The binder covered a surface on the OmpA-like domain of YfiB, an outer-membrane lipoprotein of Pseudomonas aeruginosa, where a helix lies beside the domain's first strand. The helix offered small hydrophobic side chains flanked by charged ones, and the strand offered aromatic rings and an open backbone edge. The binder was an 89-residue minibinder. All structures and binding effects described here were computed from modeled interfaces, and none was measured.

Target sequence: EGWEFGMSSKVLFGNNLDRLNPDSRNTLTKIARALLAVDIDKVRLEGHTDNYGDEGYNQKLSERRAESVAAVFREAGMPAANIEVRGLGMSKPVADNKTRAGRSENRRVAIIVPAE

Starting binder, the first parent sequence: MVSLKEFISEEEYNKLPEEIKEKLEKVLNELVKKNPKKKEIYKRAIMKSKFFFVYVSGVAFDPKVFVKNPSKEEEEIIEDFREEVKKNQ

Predicted starting complex, target first:
Amino acid sequence: EGWEFGMSSKVLFGNNLDRLNPDSRNTLTKIARALLAVDIDKVRLEGHTDNYGDEGYNQKLSERRAESVAAVFREAGMPAANIEVRGLGMSKPVADNKTRAGRSENRRVAIIVPAE
Amino acid sequence: MVSLKEFISEEEYNKLPEEIKEKLEKVLNELVKKNPKKKEIYKRAIMKSKFFFVYVSGVAFDPKVFVKNPSKEEEEIIEDFREEVKKNQ
Repeated sequence: EGWEFGMSSKVLFGNNLDRLNPDSRNTLTKIARALLAVDIDKVRLEGHTDNYGDEGYNQKLSERRAESVAAVFREAGMPAANIEVRGLGMSKPVADNKTRAGRSENRRVAIIVPAE
Repeated sequence: MVSLKEFISEEEYNKLPEEIKEKLEKVLNELVKKNPKKKEIYKRAIMKSKFFFVYVSGVAFDPKVFVKNPSKEEEEIIEDFREEVKKNQ
């Protein structure tokens, strides 16, 4: 397992499908540099959706979103070989999909630092 | 005045972007001012875990950053940081 944190898709992308807004790109760069500053250069990036819409579409969208974050981490200096990207679509909810608030929490990109 | 140099190595400090240093030191100083006894609690947590340092740095950048399954102590510290950051928005 490992340590997990992340950001909502609304914060990262706003109304875009997979293009990061400038503020979120800046935040992700700072996160990547903080990781690197303390010698953490290996992560897994997981995209997640709520349960609305097509499962196959959500799988692909979640992967593209995670890849957008990965591109920022690479530009910040994290070795490409050390960044794993996964699109998990709607398969791993963290909140109740029956509520608007829960669906908003499920729409996210998680940054996972593997356990030593 | 609290300096991040008390919490991380000089090499780590020098690798951090200036905005991170300024933001995190501001938050730490306000938190320690409110409760000086917590300074050693924050210091121990940050020095014990590089992952935790990244968590509090992330929350300082954006209080909407979530952390999954923190320990009880970690949760309390993260919420201290989150509340302080929200006051400065």

## Step 1: Val2→Ile and Val67→Glu

Both changes fell in binder loops, where Val2 had no consistent target contact and Val67 only grazed the target's Glu4 and Phe5. Compared with the parent sequence, the pair was predicted to reduce affinity greatly. The variant could not be placed reliably on the target. A new negative charge near the target's Glu4 may have been responsible, but the changes were not separated.

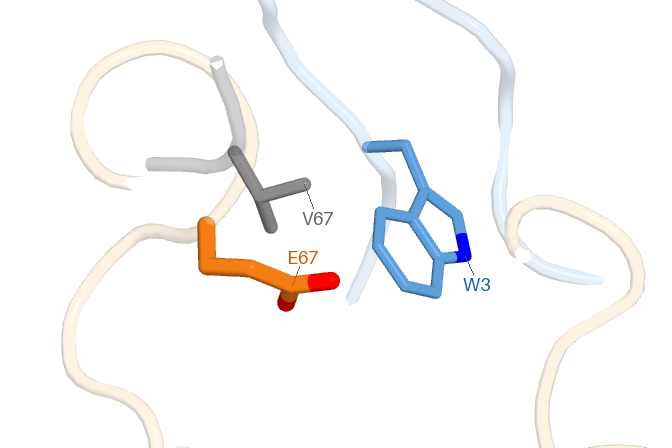
Val67→Glu near the target's Trp3, with the old binder laid onto the new pose, the old side chain gray, the new one orange and the target blue. These views use one predicted model apiece and draw its polar contacts as dashes; some don't hold up in repeat predictions, and the text doesn't count them.

## Step 2: Pro17→Glu

The binder's Pro17, in a loop, rested against the target's Arg33. When glutamate was modeled there, the complex was destabilized. Glu17 kept that contact and added a salt bridge to Arg33, so the contacts did not explain the loss. Proline's stiffening of the loop may have been worth more than the ion pair.

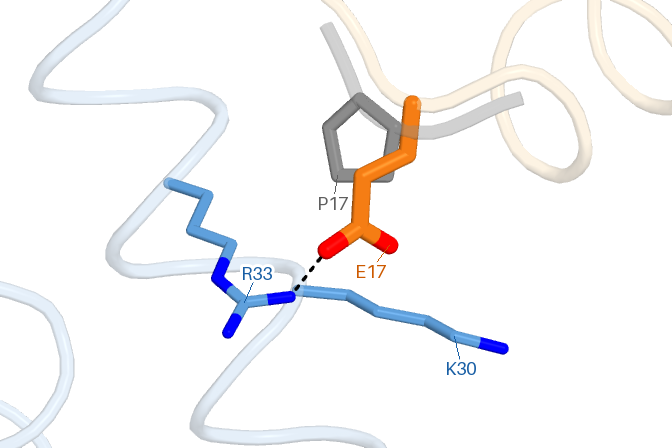
Pro17→Glu beside the target's Lys30 and Arg33.

## Step 3: Phe51→Trp and Tyr55→Trp

In the binder's fourth helix, Phe51 lay against the target's Trp3, Ile40 and Val113, and Tyr55 against its Trp3 and Phe5. Both became tryptophan, and the binder's predicted grip loosened. Trp51 kept the same partners, but Trp55 lost the target's Phe5 and the binder shifted, suggesting that the larger rings did not fit the original arrangement together.

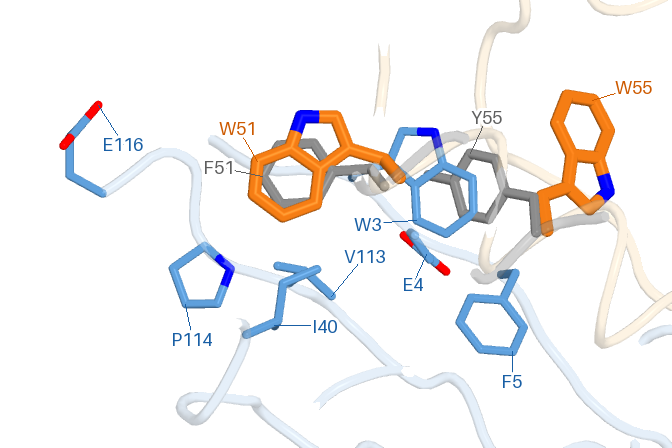
Phe51→Trp and Tyr55→Trp among target residues including Trp3, Phe5, Ile40 and Val113.

## Step 4: Glu12→Val and Phe66→Lys

Glu12, in the binder's first helix, touched the target's Val38 and sat near its similarly charged Asp39. Phe66, in a binder loop, lay against the target's Gly6 and shared a backbone hydrogen bond with it. Together the changes were predicted to enhance affinity, and the variant became the parent sequence.

Val12 kept the Val38 contact without the opposing negative charge, while Lys66 kept the backbone bond and formed a salt bridge with the target's Glu105. Better charge matching was the likely reason, although the binder's Glu11 now approached Asp39, and neither change could be credited alone.

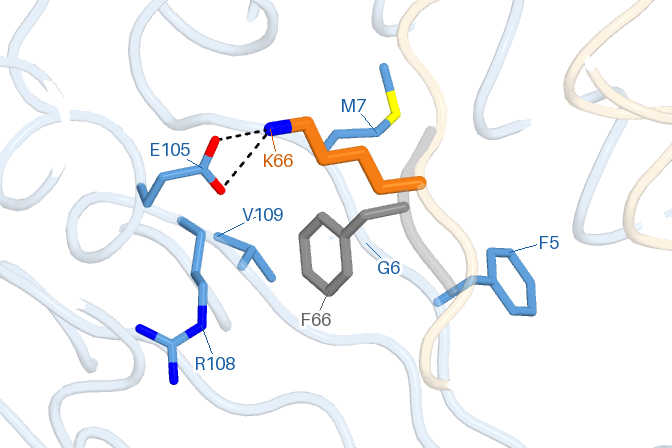
Phe66→Lys with target residues including Gly6, Met7 and Glu105.

## Step 5: Phe51→Ile and Lys68→Pro

The binder's Phe51 now touched the target's Trp3, Glu4, Phe5 and Val113. Its loop residue Lys68 held the target's Glu4 through a backbone hydrogen bond and a salt bridge. When both changes were modeled, the complex was severely destabilized, and no dependable binding position emerged. Proline has neither a backbone NH nor a charge, so it may have undone the pairing with the target strand, though Ile51 could have contributed.

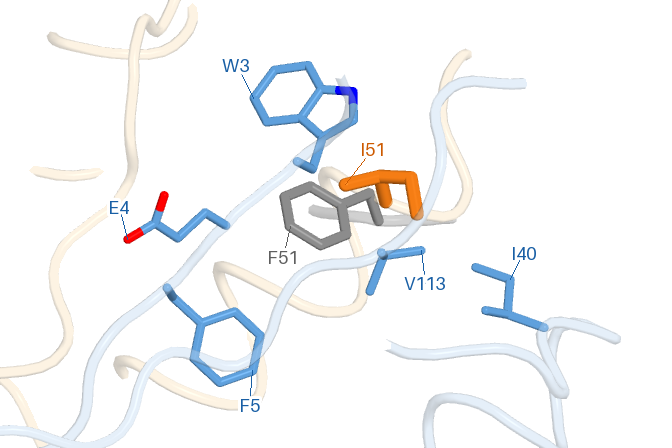
Phe51→Ile near the target's Trp3, Glu4, Phe5, Ile40 and Val113.

## Step 6: Ile20→Tyr and Val54→Tyr

Ile20, in the binder's second helix, leaned on the target's Lys30, and Val54, in its fourth, nestled among the target's Phe5, Ala34 and Leu35. With tyrosine at both positions, the predicted grip loosened sharply. The binder's placement became uncertain, possibly because a site suited to valine had no room for a ring.

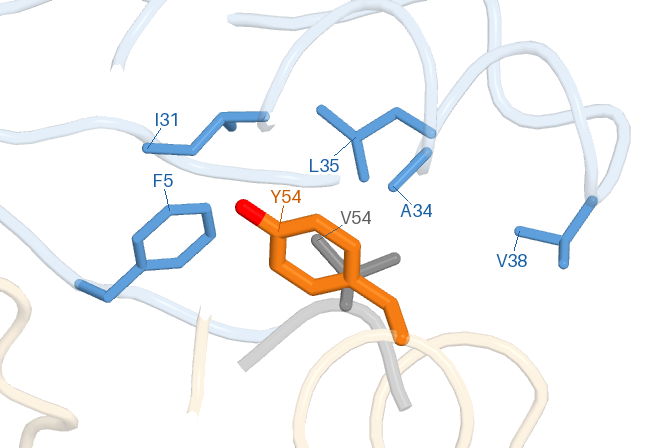
Val54→Tyr among the target's Phe5, Ile31, Ala34, Leu35 and Val38.

## Step 7: Val12→Ile and Tyr55→Leu

The binder's Val12 touched the target's Val38, while its Tyr55 met the target's Phe5 and hydrogen-bonded to the Glu4 backbone. Relative to the parent sequence, these changes were predicted to reduce affinity. Ile12 still reached Val38, and Leu55 lay against the target's Trp3 and Phe5 but made no hydrogen bond, which may account for part of the loss.

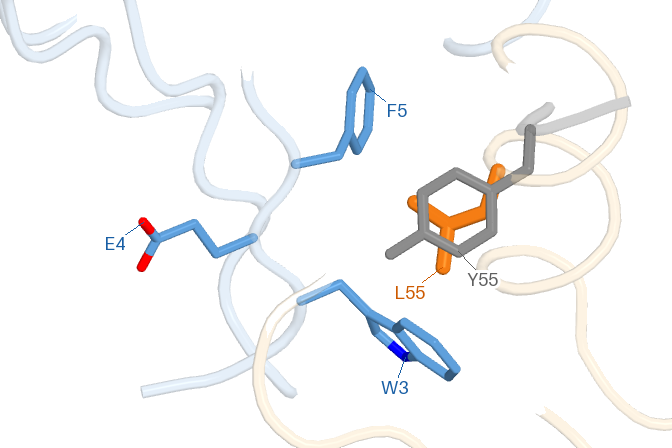
Tyr55→Leu beside the target's Trp3, Glu4 and Phe5.

## Step 8: Ile20→Trp and Val54→Tyr

The binder's Ile20, against the target's Lys30, became tryptophan, and its Val54, against the target's Phe5, Ala34 and Leu35, again became tyrosine. The modeled complex was strongly destabilized, with no trustworthy arrangement of the partners. Crowding was again plausible, but Tyr54 never appeared without a bulky residue at position 20, so either could have been at fault.

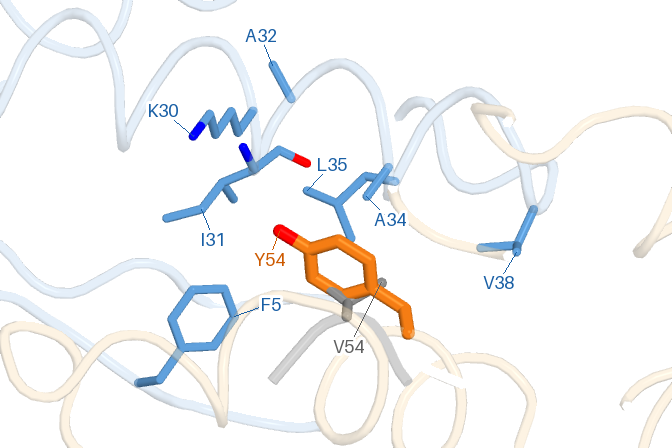
Val54→Tyr with target residues including Phe5, Lys30, Ala34 and Leu35.

## Step 9: Glu19→Trp

Glu19, in the binder's second helix, lay along the target's Lys30 and formed a salt bridge with it. Changing it to tryptophan loosened the predicted grip considerably. Trp19 still touched Lys30 but could not balance its charge. The binder's Ile20 also lost contact with that lysine and its Lys23 came close to it, suggesting that attraction had given way to repulsion.

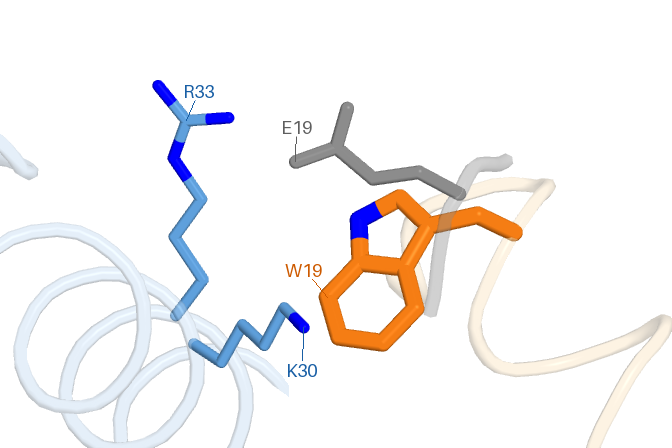
Glu19→Trp next to the target's Lys30 and Arg33.

## Step 10: Glu19→Asp

The same binder glutamate, paired with the target's Lys30, was shortened by one carbon. Compared with the parent sequence, this was predicted to reduce affinity. Asp19 retained the salt bridge but no longer rested along the lysine. Taken with the larger loss for tryptophan, this suggested that both charge and reach mattered.

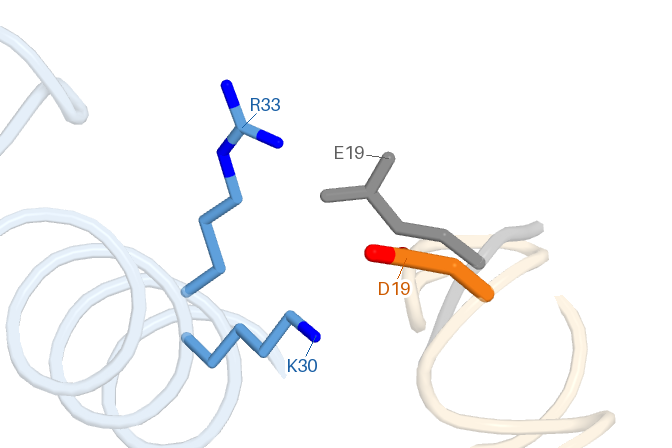
Glu19→Asp with the target's Lys30 and Arg33.

## Step 11: Lys15→Met and Ser57→Phe

Lys15, in the binder's first helix, touched the target's Ala37 and formed a salt bridge with its Asp39. Ser57, in the fourth helix, just brushed the target's Ala34. When the pair was modeled, the complex was greatly destabilized. Met15 kept Ala37 but lost the salt bridge, Phe57 reached the target's Phe5 and Ala34, and the binder moved. The missing charge, the added bulk or both could have been responsible.

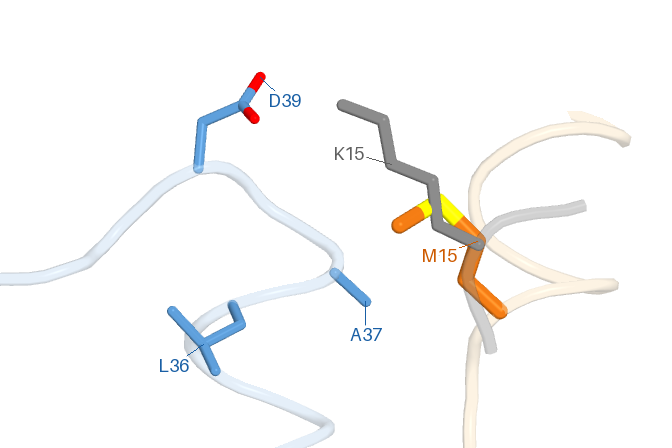
Lys15→Met beside the target's Leu36, Ala37 and Asp39.

## Step 12: Tyr55→Leu

The binder's Tyr55, which touched the target's Phe5 and bonded to its Glu4 backbone, was this time changed alone. The predicted grip loosened. Leu55 contacted the target's Trp3 and Phe5 without the hydrogen bond. Since tryptophan here had also been part of a poorer variant, the site seemed to suit tyrosine's particular size and polar tip.

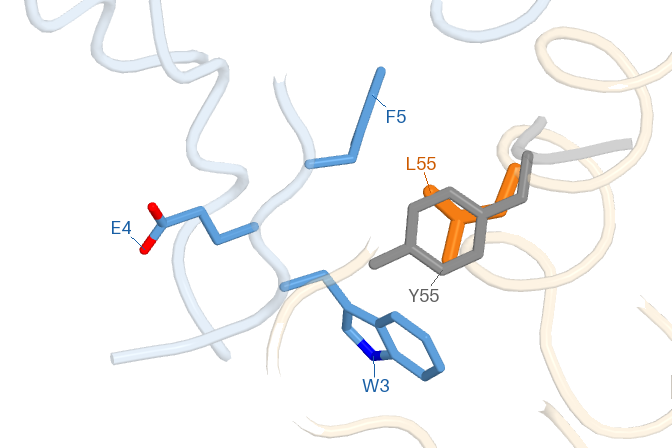
Tyr55→Leu near the target's Trp3, Glu4 and Phe5.

## Step 13: Val12→Met

The binder's Val12 sat against the target's Val38. Methionine in its place was predicted to lower affinity. Met12 kept that contact, but the binder's Glu19 stopped resting on the target's Lys30, and its Lys23 drew near that positive charge. The longer, more flexible side chain may have altered how the binder sat along the helix.

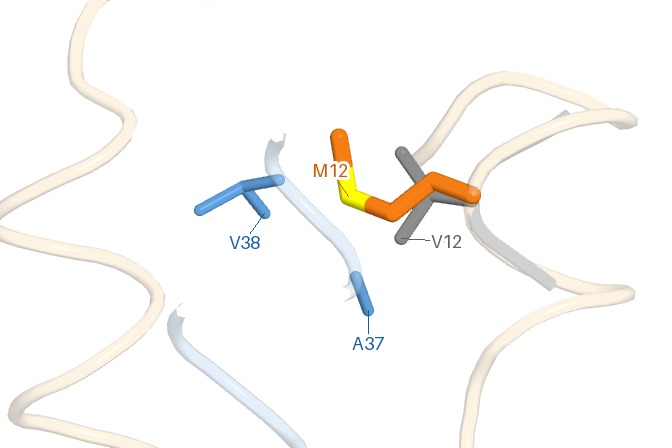
Val12→Met beside the target's Ala37 and Val38.

## Step 14: Phe51→Trp and Lys66→Val

The binder's Phe51 contacted the target's Trp3, Glu4, Phe5 and Val113, and its Lys66 bonded to the target's Gly6 backbone and Glu105. When both were replaced, the modeled complex was markedly destabilized. Trp51 reached as far as the target's Ala115 and Glu116, hydrogen-bonding to the latter. Val66 had no salt bridge, and its backbone bond moved to the target's Phe5. Disturbed strand pairing may have outweighed the new contacts, though Trp51 had appeared in a poorer variant before.

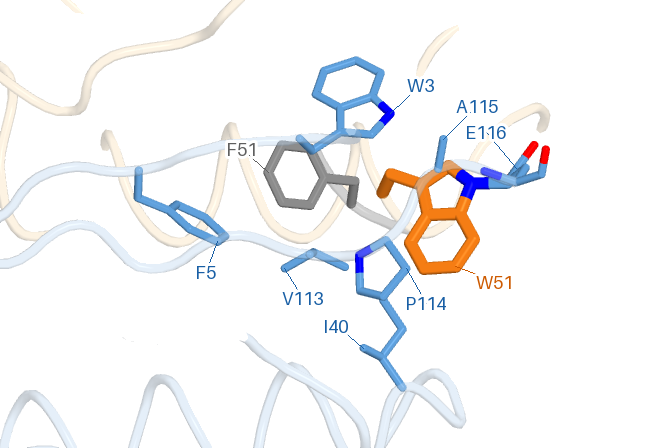
Phe51→Trp among target residues including Trp3, Ile40, Val113, Ala115 and Glu116.

## Step 15: Lys15→Tyr

The binder was altered only at Lys15, the partner of the target's Ala37 and Asp39. Its predicted grip became far looser, and no credible bound position was found. Tyrosine cannot form a salt bridge with Asp39, which pointed to the missing positive charge as a likely cause.

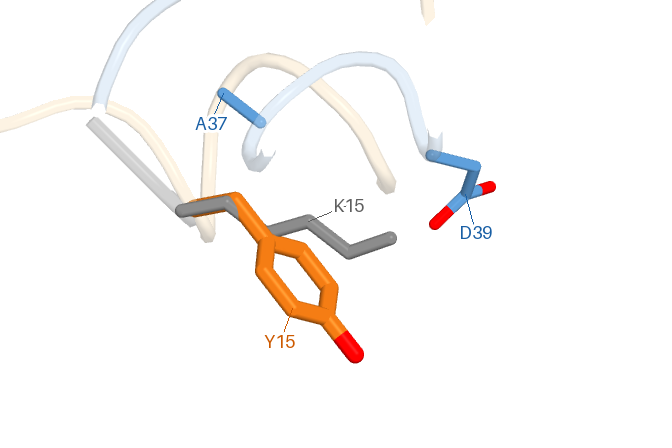
Lys15→Tyr near the target's Ala37 and Asp39.

## Step 16: Asp62→Asn

Asp62, in a binder loop, rested on Thr27 of the target helix. Asparagine there was predicted to enhance affinity greatly, and the change was carried into the parent sequence. Asn62 touched the same threonine. Elsewhere, the binder's Phe51 traded the target's Glu4 and Phe5 for Ile40, as it had in several poorer variants, and its Lys66 lost the salt bridge to the target's Glu105. These contacts did not explain the gain. A neutral amide may simply cost less than a carboxylate to shield from water.

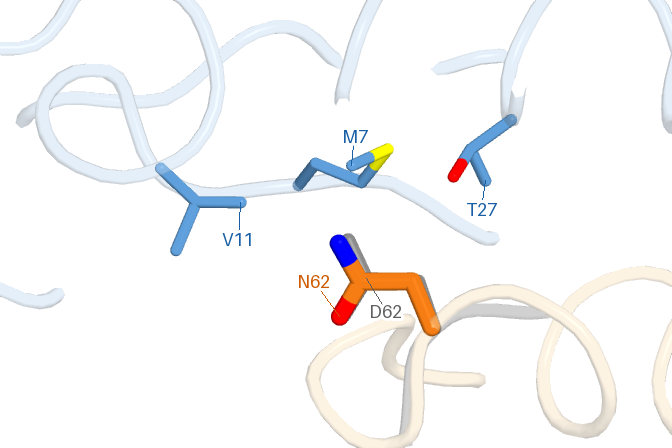
Asp62→Asn with the target's Met7, Val11 and Thr27.

## Step 17: Ser57→Val

The binder's Ser57 made only glancing contact with the target's Ala34. When valine was modeled there, the complex was stabilized, and this variant became the parent sequence. Val57 settled against the target's Lys30 and Ala34. A compact hydrophobic group probably filled a small gap, without the shift seen in the variant containing Phe57.

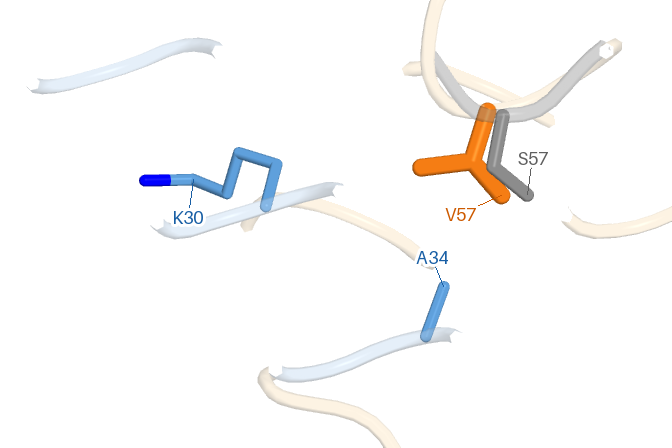
Ser57→Val beside the target's Lys30 and Ala34.

## Step 18: Lys15→Phe

The binder's Lys15, still touching the target's Ala37 and paired with its Asp39, became phenylalanine. The predicted grip loosened drastically, and the binder could not be positioned with any certainty. Every replacement tried here had removed the charge and come with a large loss, which supported a central role for the salt bridge.

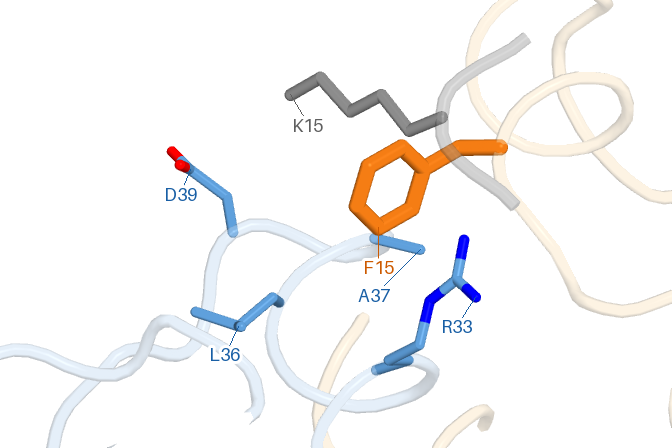
Lys15→Phe with the target's Arg33, Leu36, Ala37 and Asp39.

## Step 19: Phe51→Val

The binder's Phe51 lay against the target's Trp3, Ile40 and Val113. Compared with the parent sequence, valine was predicted to leave affinity about the same, and it was not carried forward. Val51 lost Ile40 but kept Trp3 and Val113, suggesting that a smaller hydrophobic side chain was enough.

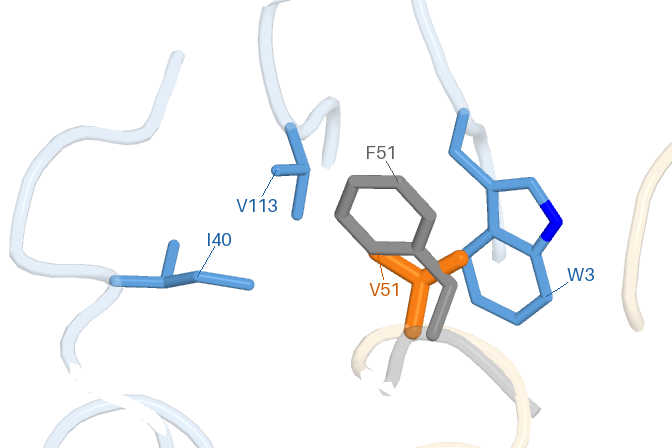
Phe51→Val among the target's Trp3, Ile40 and Val113.

## The resulting design and the target's preferences

The best design was the one from step 17: MVSLKEFISEEVYNKLPEEIKEKLEKVLNELVKKNPKKKEIYKRAIMKSKFFFVYVVGVAFNPKVKVKNPSKEEEEIIEDFREEVKKNQ

It carried Glu12→Val, Ser57→Val, Asp62→Asn and Phe66→Lys. Its interface was modeled with confidence, and it was predicted to bind far better than the starting binder.

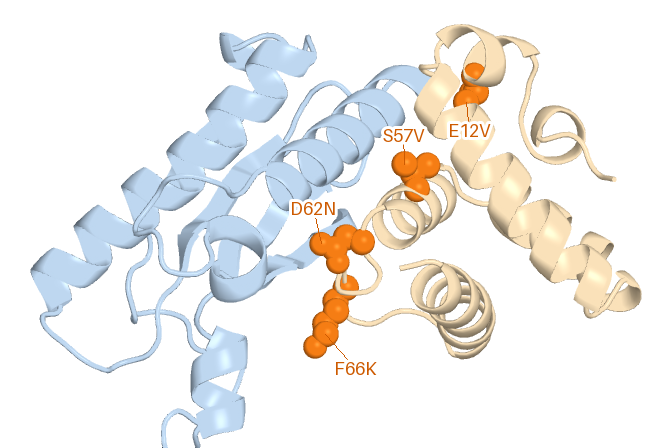
The whole final complex, with the target pale blue, the binder pale orange and the side chains that differ from the start as orange spheres.

Along the target helix, the predictions favored complementary charges around compact hydrophobic residues. The binder did best with lysine at 15 for the target's Asp39, glutamate at 19 for its Lys30, and proline at 17 between them. Valine suited binder positions 12, 54 and 57, which together covered the target's Ala34, Leu35, Ala37 and Val38. At binder position 62, against the target's Thr27, neutral asparagine was strongly preferred to aspartate.

Along the target strand, the predictions favored keeping the backbone bonds from binder positions 66 and 68 to the target's Gly6 and Glu4. They also favored tyrosine at 55 and either phenylalanine or valine at 51, both against the target's Trp3. They argued against removing the charges at binder positions 15 and 19 or lengthening the side chain at 12. On the evidence of paired changes only, they also disfavored aromatic rings at 20, 54 and 57, tryptophan at 51 and 55, glutamate at 67 and proline at 68.